# Nanobody edits at the interface with DinB

Target, the damage-inducible protein DinB from Bacteroidota: MIKKALLGEFLHEAENTRKILKAIPDSALDWKPSEKNWTTGQLASHIAEVYNWYEPTFNQDTFDMGAYKYDKGDISKTENILAKFEENVANAQKALENSDENTYFNEWKMEMNGNILFPPSPKIQVIRGFLYNHLYHHRGELVVYLRSTGNKVPGLYGPTADDKI

Starting nanobody (VHH): QVQLVESGGGLVQAGGSLRLSCAASESIFDDSLQGWFRQAPGPEREFVATIFGGSGRTYYRNSVKGRFTISRDNAKNTVYLQMNNMKPEDTAVYYCAAVGFDPGESGKPKMYWGQGTQVTVSS

Structure prediction before any mutation:
């Protein structure tokens, strides 16, 4: 029951994330709001990378950051970011589908080099905050990036001023 | 290269307060985990408190909950640890740490450490 609801939300919201990523022109990728912010390309690449965290969150009790590796690829082109997104979403979907919902209330922690970064917390709270809400937070930021670079914003939860029928 | 610099350590009486500061030399991106660890005599640094840069969500070691507060000032690139109602058991070298996912780099996340600041709680 919980797993089915999480999978349904995942599939719907991954499509919304795809729409936003596809809306990024290559010319916008180097823009940033300030020196304290990611560029558009870095933010988009990070959104794609969060989907790699589904497997260790859903299917492990400890995420060891010291063993984690990633290859974001060449983020100077939107097509490369989208290719990573599609790969990572497919893997995340499989991880969620293969997960055991009887474990969702087990404790989960994050460590690095023997140091606790996230103390033990119920997995379902981590799934909600670290994966789902985290993606929506950054996707909301990306909407502002698109507007700030003079680009169209696709309708996610309804039409925008930029939508055409 | 991020460099972390602690300040605010020293000697305090039991029941007293100290505030530690950790200034970063460069901006730390939103999803960095930042925090405080401590090492009393012994082999391991122990978790004290962390803050998740994106959401501002905080985590505490059980023995310091309600006494210690971690906070972040993004404008100053500074993380604070407010330590109230201090006990002799809080005596340790306190280390600031940050764990960065830099989206501009491939590979592994990096963990950065400060030099440490001594905190001594006397009876």
């Amino acid at each position: 029951m919980i797993k089915k609801a999480l999978l349904g939300e995942f599939l719907h919201e991954a499509e919304n994330t795809r729409k936003i990523l596809k809306a990024i022109p290559d010319s916008a990728l180097d823009w940033k709001p300030s020196e304290k912010n990611w560029t558009t390309g870095q933010l988009a690449s990070h959104i794609a990378e969060v989907y790699n965290w589904y497997e260790p969150t859903f299917n492990q009790d400890t995420f060891d950051m010291g063993a984690y590796k990633y290859d974001k690829g060449d983020i100077s082109k939107t097509e490369n970011i989208l290719a990573k997104f599609e790969e990572n979403v497919a893997n995340a979907q499989k991880a969620l589908e293969n997960s055991d919902e009887n474990t969702y209330f087990n404790e989960w922690k994050m460590e690095m080099n023997g140091n606790i970064l996230f103390p033990p917390s119920p997995k379902i709270q981590v799934i909600r905050g670290f994966l789902y809400n985290h993606l929506y937070h950054h996707r909301g930021e990306l909407v502002v990036y698109l507007r700030s670079t003079g680009n169209k914003v696709p309708g996610l939860y309804g039409p925008t001023a930029d939508d055409k029928i | 290269q991020v460099q972390l610099v602690e300040s605010g350590g020293g000697l305090v009486q039991a029941g007293g307060s100290l505030r530690l500061s950790c200034a970063a030399s460069e901006s730390i991106f939103d999803d960095s985990l930042q925090g405080w660890f401590r090492q009393a005599p012994g082999p391991e640094r122990e978790f004290v408190a962390t803050i998740f840069g994106g959401s501002g969500r905080t985590y505490y070691r059980n023995s310091v909950k309600g006494r210690f507060t971690i906070s972040r000032d993004n404008a100053k690139n500074t993380v604070y640890l407010q330590m109230n109602n201090m006990k002799p058991e809080d005596t340790a070298v306190y280390y600031c740490a940050a764990v960065g996912f830099d989206p501009g780099e491939s590979g592994k996340p990096k963990m950065y450490w400060g030099q440490g600041t001594q905190v001594t709680v006397s009876s």

The site spans helices, strands and loops of the target. The helices contribute H46, H134 and H138, and the strands present the hydrophobic M110, M112, I116, L117 and F118. The loops supply W38, P119 and the stretch from Y68 to K72. In the starting binder, CDR1 lies against the histidines and the strands, CDR2 and part of the framework cover the region around target L117, and CDR3 runs along the loop bearing target Y70.

All structures and outcomes described here are unverified predictions from a structural model. Residues are numbered sequentially along each chain, without an antibody numbering scheme. Every edit is made in the binder, and each mutant is built on and compared with the template, the best design up to that point.

## The hydrophobic strands and the CDR3 backbone

The sequence containing L33I is predicted to bind the target more tightly. In CDR1, L33 rests on target M110, L117 and F118, whereas I33 keeps only L117. Nearby, binder T50 comes to lean on target L117 and binder F52 on target F118. The β-branched isoleucine may let its neighbours settle more closely onto the strand. L33I is carried forward.

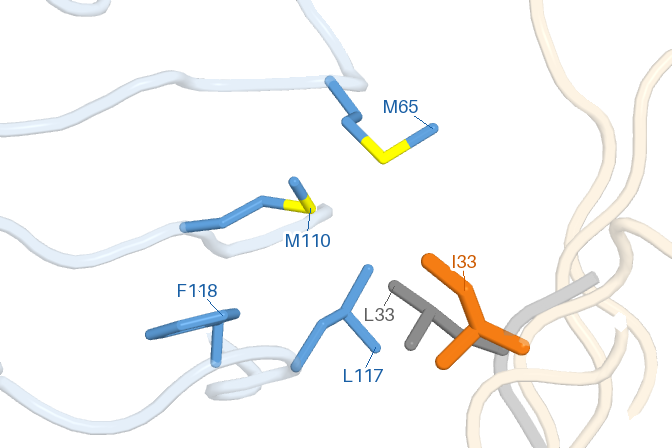
L33I beside target M110, L117 and F118, with the old side chain in gray, the new one in orange and target residues in blue. Only one of the repeated predictions is pictured each time, with dashes for its possible hydrogen bonds; the description keeps to bonds found in a majority of the models.

Introducing G107W is expected to lower binding. G107 in CDR3 forms a backbone-to-backbone hydrogen bond with target Y70. Tryptophan gives up that bond and presses against target W38, Q42, H46, Y70 and K72. Binder F101 loses target Y68 and Y70, and binder S106 loses its bond to target D71. The indole apparently finds room at the expense of the surrounding loop, and the edit is dropped.

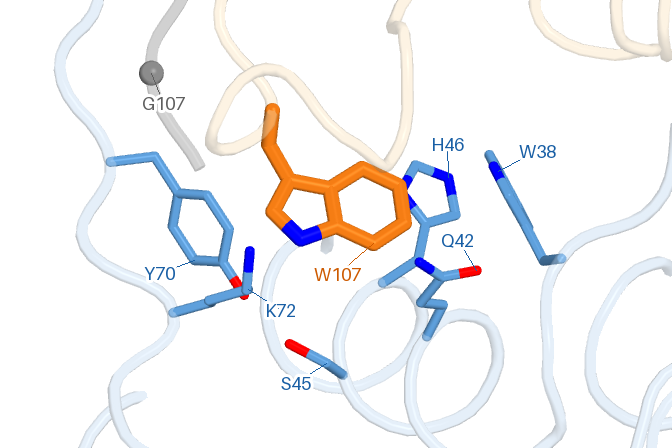
G107W among target W38, Q42, H46, Y70 and K72, with the old binder laid onto the new pose.

In the T50M variant, predicted recognition of the target is far poorer than in the template. T50 in CDR2 touches target L117 and hydrogen-bonds to its backbone. Methionine reaches target L117 and F118 but has no hydroxyl to make the bond. Binder I33 also parts from target L117, and binder F47 from target I116. The longer side chain probably both removes a polar anchor and crowds its neighbours, so T50 stays.

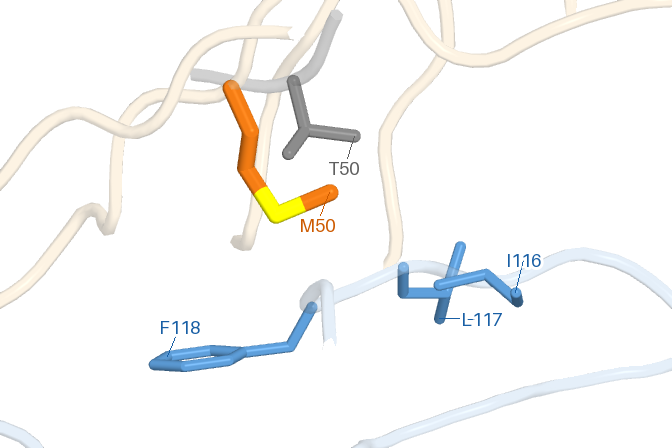
T50M next to target I116, L117 and F118.

The sequence containing I33F/K108D binds more loosely in the model. F33 spreads from target L117 onto M110, F118 and F130. In CDR3, D108 lies against target K69, where the lysine had only grazed Y68 and Y70. Despite a new hydrogen bond from binder R57 to target Q125, binder F52 leaves target F118, and the bonds from binder G54 to target H137 and binder S106 to target D71 disappear. The ring may displace F52, but the effects of the edits cannot be separated. Neither is kept.

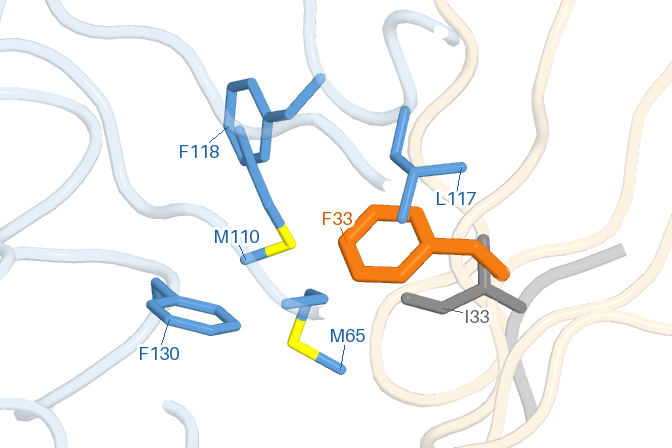
I33F near target M110, L117, F118 and F130.

## The margins of the site

Introducing S55T/E105K is predicted to raise binding. Position 55 in CDR2 has no stable contact as serine or threonine, and position 105 in CDR3 only brushes target Y70 and K72 with either charge. The new contacts arise elsewhere, between binder F52 and target L117 and between binder P109 and target Y70. The edited side chains offer no direct explanation, and neither can be credited alone. Both enter the template.

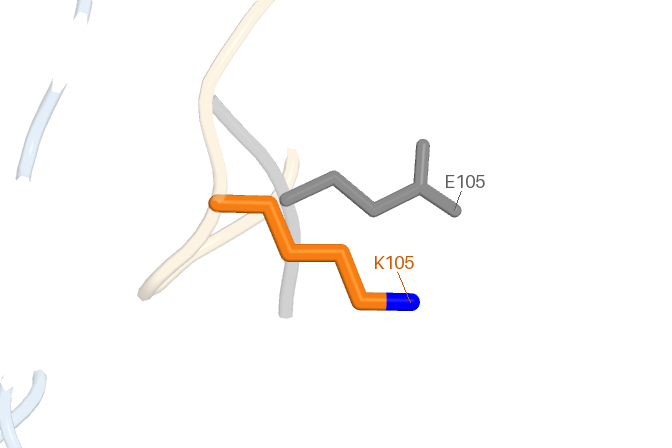
E105K, with no target residue close enough to be drawn.

In the S27Q/Y59K variant, computed recognition is about equal to that of the template. S27 in CDR1 scarcely reaches target K36, while glutamine lies against it and hydrogen-bonds to the backbone of target E35 and K36. In CDR2, K59 covers target F118 and P119 as the tyrosine did, presumably with its aliphatic stem. Binder N74 loses its backbone bond to target K36 and binder F52 slips off target L117, which may offset the gains. The template is unchanged.

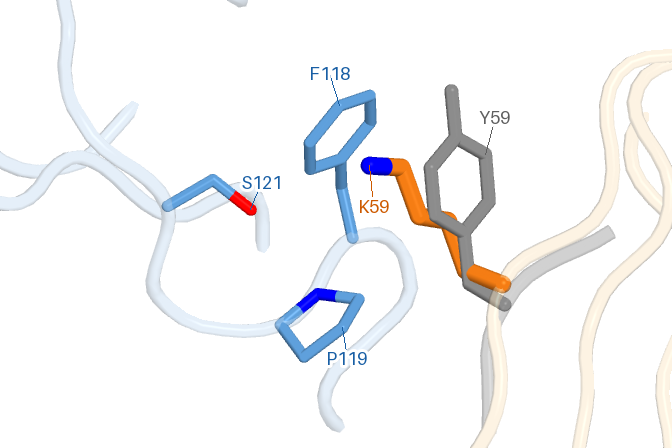
Y59K alongside target F118, P119 and S121.

## CDR3 and the loop around target Y70

The sequence containing D30G/F101I is predicted to bind with roughly unchanged tightness. Position 30 in CDR1 is peripheral before and after the edit, although the adjacent binder F29 now meets target K36 and N37. In CDR3, F101 rests on target M65 and Y70, and isoleucine holds these while adding target W53 and Y68. An aliphatic side chain thus seems able to occupy this largely aromatic pocket, but the pair brings no net benefit and is not retained.

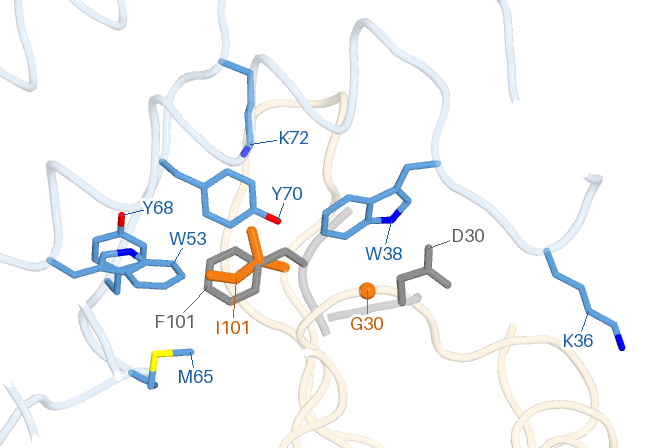
F101I and D30G with target K36, W38, W53, M65, Y68 and Y70.

Introducing G107Y is expected to weaken binding. Unlike tryptophan, tyrosine preserves the backbone bond to target Y70, and it also packs against that residue. However, binder D102 loses its own backbone bond to target Y70, and binder P109 loses contact with it. Keeping the bond at position 107 is evidently not enough, and a bulky side chain seems to disturb the rest of CDR3. Glycine remains.

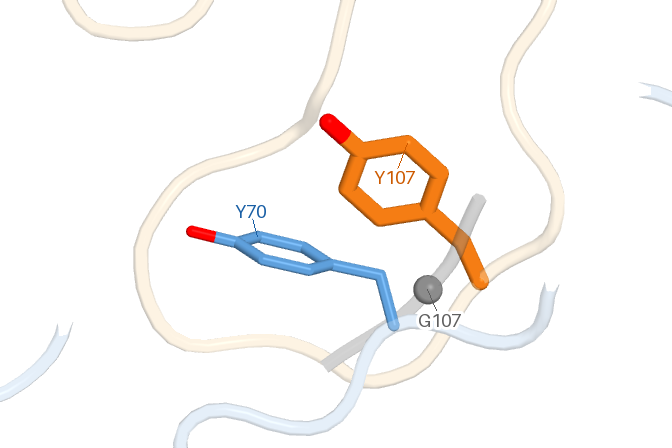
G107Y beside target Y70.

In the F101Y variant, modelled recognition matches that of the template. The added hydroxyl allows a hydrogen bond to target H46, and the ring stays on target Y70 but leaves M65. The polar gain may simply balance the lost hydrophobic contact. The template keeps F101.

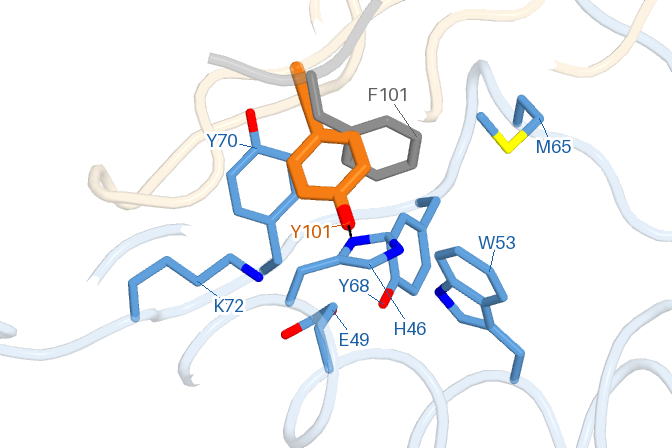
F101Y among target H46, W53, M65, Y68 and Y70.

The sequence containing F101R/K108S binds about as tightly as the template in the prediction. R101 trades packing on target M65 and Y70 for a salt bridge with target E49, while approaching the like charge of target K72. S108 exchanges the lysine's contact with target K69 for a hydrogen bond to the backbone of target Y68. Binder D102 loses its bond to target Y70, and binder P109 leaves target Y68 and Y70. Gains and losses appear to cancel, and neither edit is adopted.

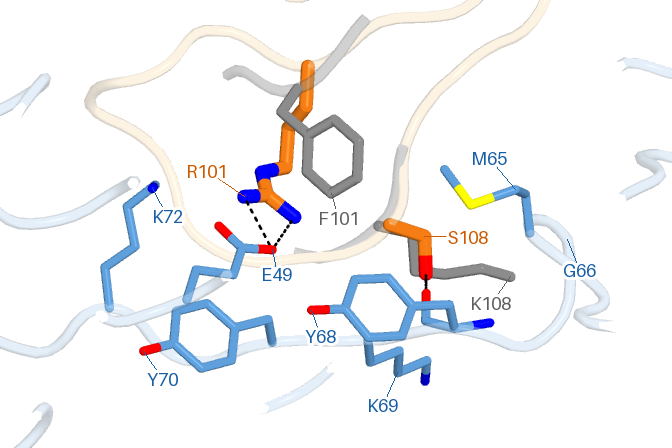
F101R and K108S near target E49, M65, Y68, K69, Y70 and K72.

Introducing G107L is predicted to lower binding sharply. Leucine lodges against target Q42, Y70 and K72, the backbone bond to Y70 is lost, and the binder shifts on the target. The disruption reaches the other CDRs, as binder D31 stops packing on target W38 and H46, and binder T50 on target L117. Together with the aromatic substitutions, this suggests that the loop needs either the small size of glycine or its backbone freedom. The edit is discarded.

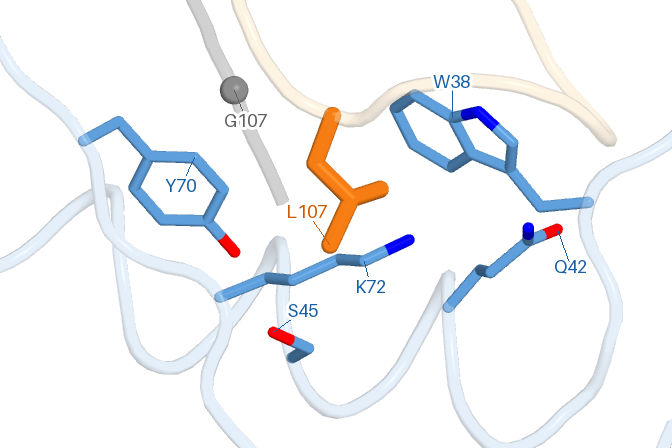
G107L against target Q42, Y70 and K72, with the old binder laid onto the new pose.

In the K108R variant, predicted recognition is essentially that of the template. Arginine lies along target K69 just as lysine does, and binder T55 picks up a contact with target H134. The exchange conserves both the charge and the long stem, which probably accounts for the neutral result. K108 stays.

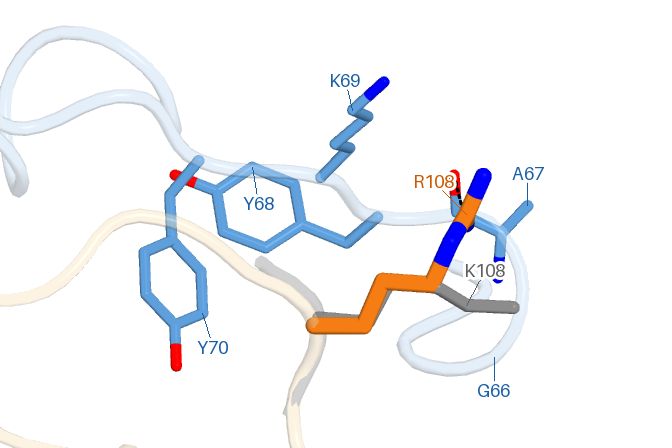
K108R beside target Y68, K69 and Y70.

## CDR2 and the flanks of CDR3

The sequence containing G53L is predicted to bind more tightly. Neither glycine nor leucine at this CDR2 position makes a lasting contact with the target. The adjacent binder F52, however, moves from target L117 onto F130 and H134, and binder I33 gains target F118, while binder N74 loses its bond to target K36. The effect is probably indirect, with leucine restricting CDR2 to a shape that seats F52 against the helix. G53L joins the template.

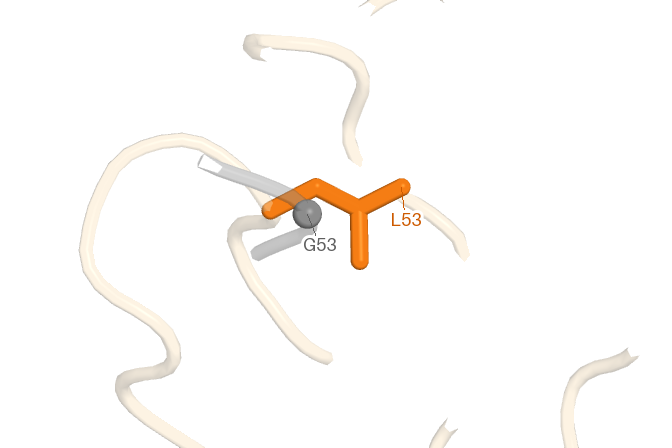
G53L, with no target residue near enough to be drawn.

Introducing Y59H is expected to leave binding intact. Histidine covers target F118 and P119 as tyrosine does, and the other contacts are undisturbed. In agreement with the earlier lysine, this suggests that the patch accepts varied side chains that can lie across it. Y59 is retained.

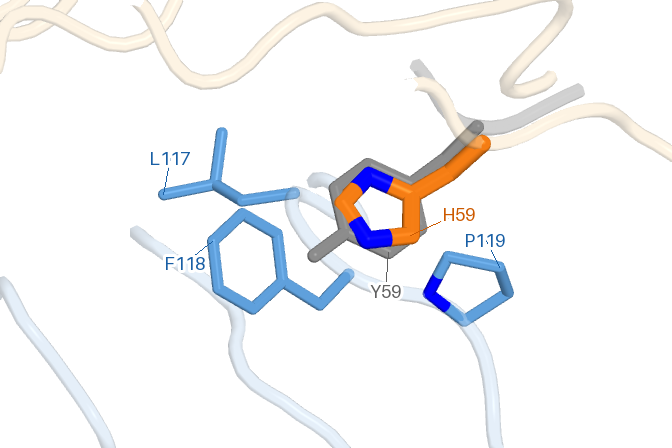
Y59H next to target L117, F118 and P119.

In the R57F/P109I variant, computed recognition is much poorer than in the template. R57 in CDR2 only skims target Q125, whereas phenylalanine sits on target G129. In CDR3, I109 keeps the proline's contacts with target M65, Y68 and Y70 and adds M112. Meanwhile, binder D31 loses its hydrogen bond to target H134, binder F52 leaves that histidine, and binder I33 leaves target F118. The new ring may push CDR2 away, or CDR3 may suffer without the rigidity of proline, but neither edit is tested alone. Both are dropped.

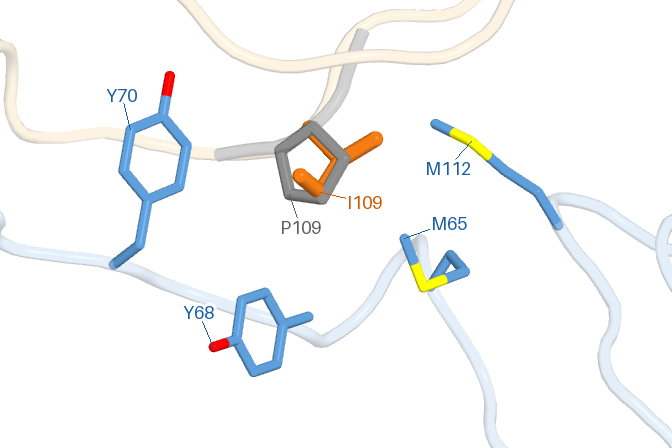
P109I among target M65, Y68, Y70 and M112.

The sequence containing S106T binds with about the same predicted tightness. S106 in CDR3 hydrogen-bonds to target D71 and the backbone of K72. Threonine keeps the bond to D71 and packs against it, but loses the one to K72, and binder K108 loses a backbone bond to target Y70. The extra methyl group seems to gain about as much as it costs, so S106 remains.

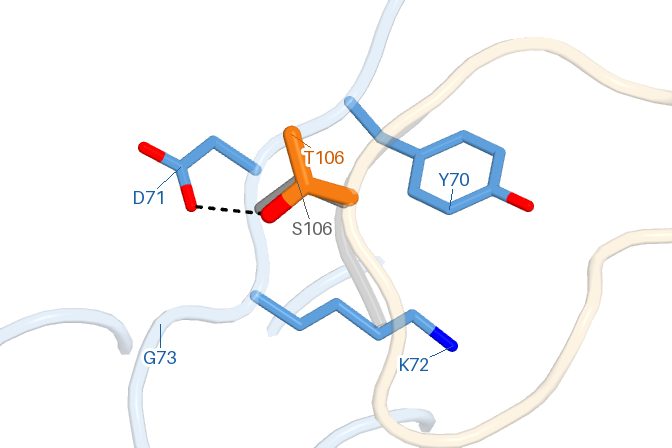
S106T beside target Y70, D71 and K72.

## The complex and what the target asks of a binder

The best design carries L33I, G53L, S55T and E105K. It is predicted to bind far better than the starting nanobody, and its interface is modelled with confidence.

Final sequence: QVQLVESGGGLVQAGGSLRLSCAASESIFDDSIQGWFRQAPGPEREFVATIFLGTGRTYYRNSVKGRFTISRDNAKNTVYLQMNNMKPEDTAVYYCAAVGFDPGKSGKPKMYWGQGTQVTVSS

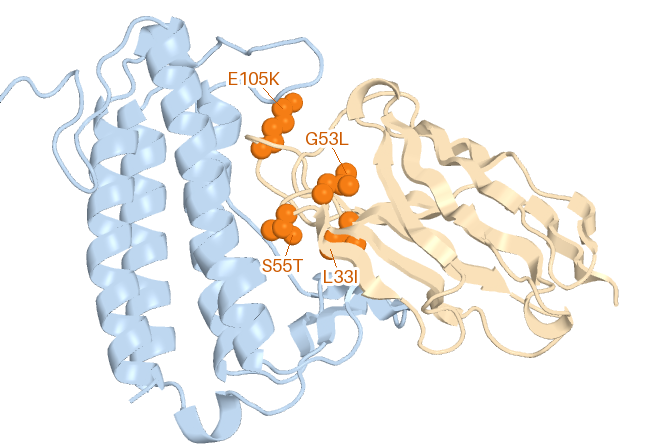
The whole final complex, with the target in pale blue, the binder in pale orange and the side chains that differ from the start as orange spheres.

At the target's helices, the predictions favor keeping binder D31, whose carboxylate hydrogen-bonds to target H46, H134 and H138, and the aromatic binder F52, which spans target F118, F130 and H134. Neither is itself edited, so their importance is inferred from contacts. At the strands, they favor a compact hydrophobic isoleucine at binder position 33 and a small hydroxyl-bearing threonine at 50 that bonds to the backbone of target L117. Binder F37, F47, V99, M111 and W113 complete the packing there.

Along the target's Y70 loop, the favored CDR3 has glycine at 107, backbone bonds from 102, 107 and 108, and a hydroxyl at 106 for target D71. Binder positions 59 and 101 appear tolerant, and 108 accepts conservative change. Residues with little direct contact also matter, as the predictions favor L53 and the T55/K105 pair. They disfavor large side chains at 107, methionine at 50, and the combinations I33F/K108D and R57F/P109I. In each of these, the edited residues gain packing while established contacts elsewhere are lost.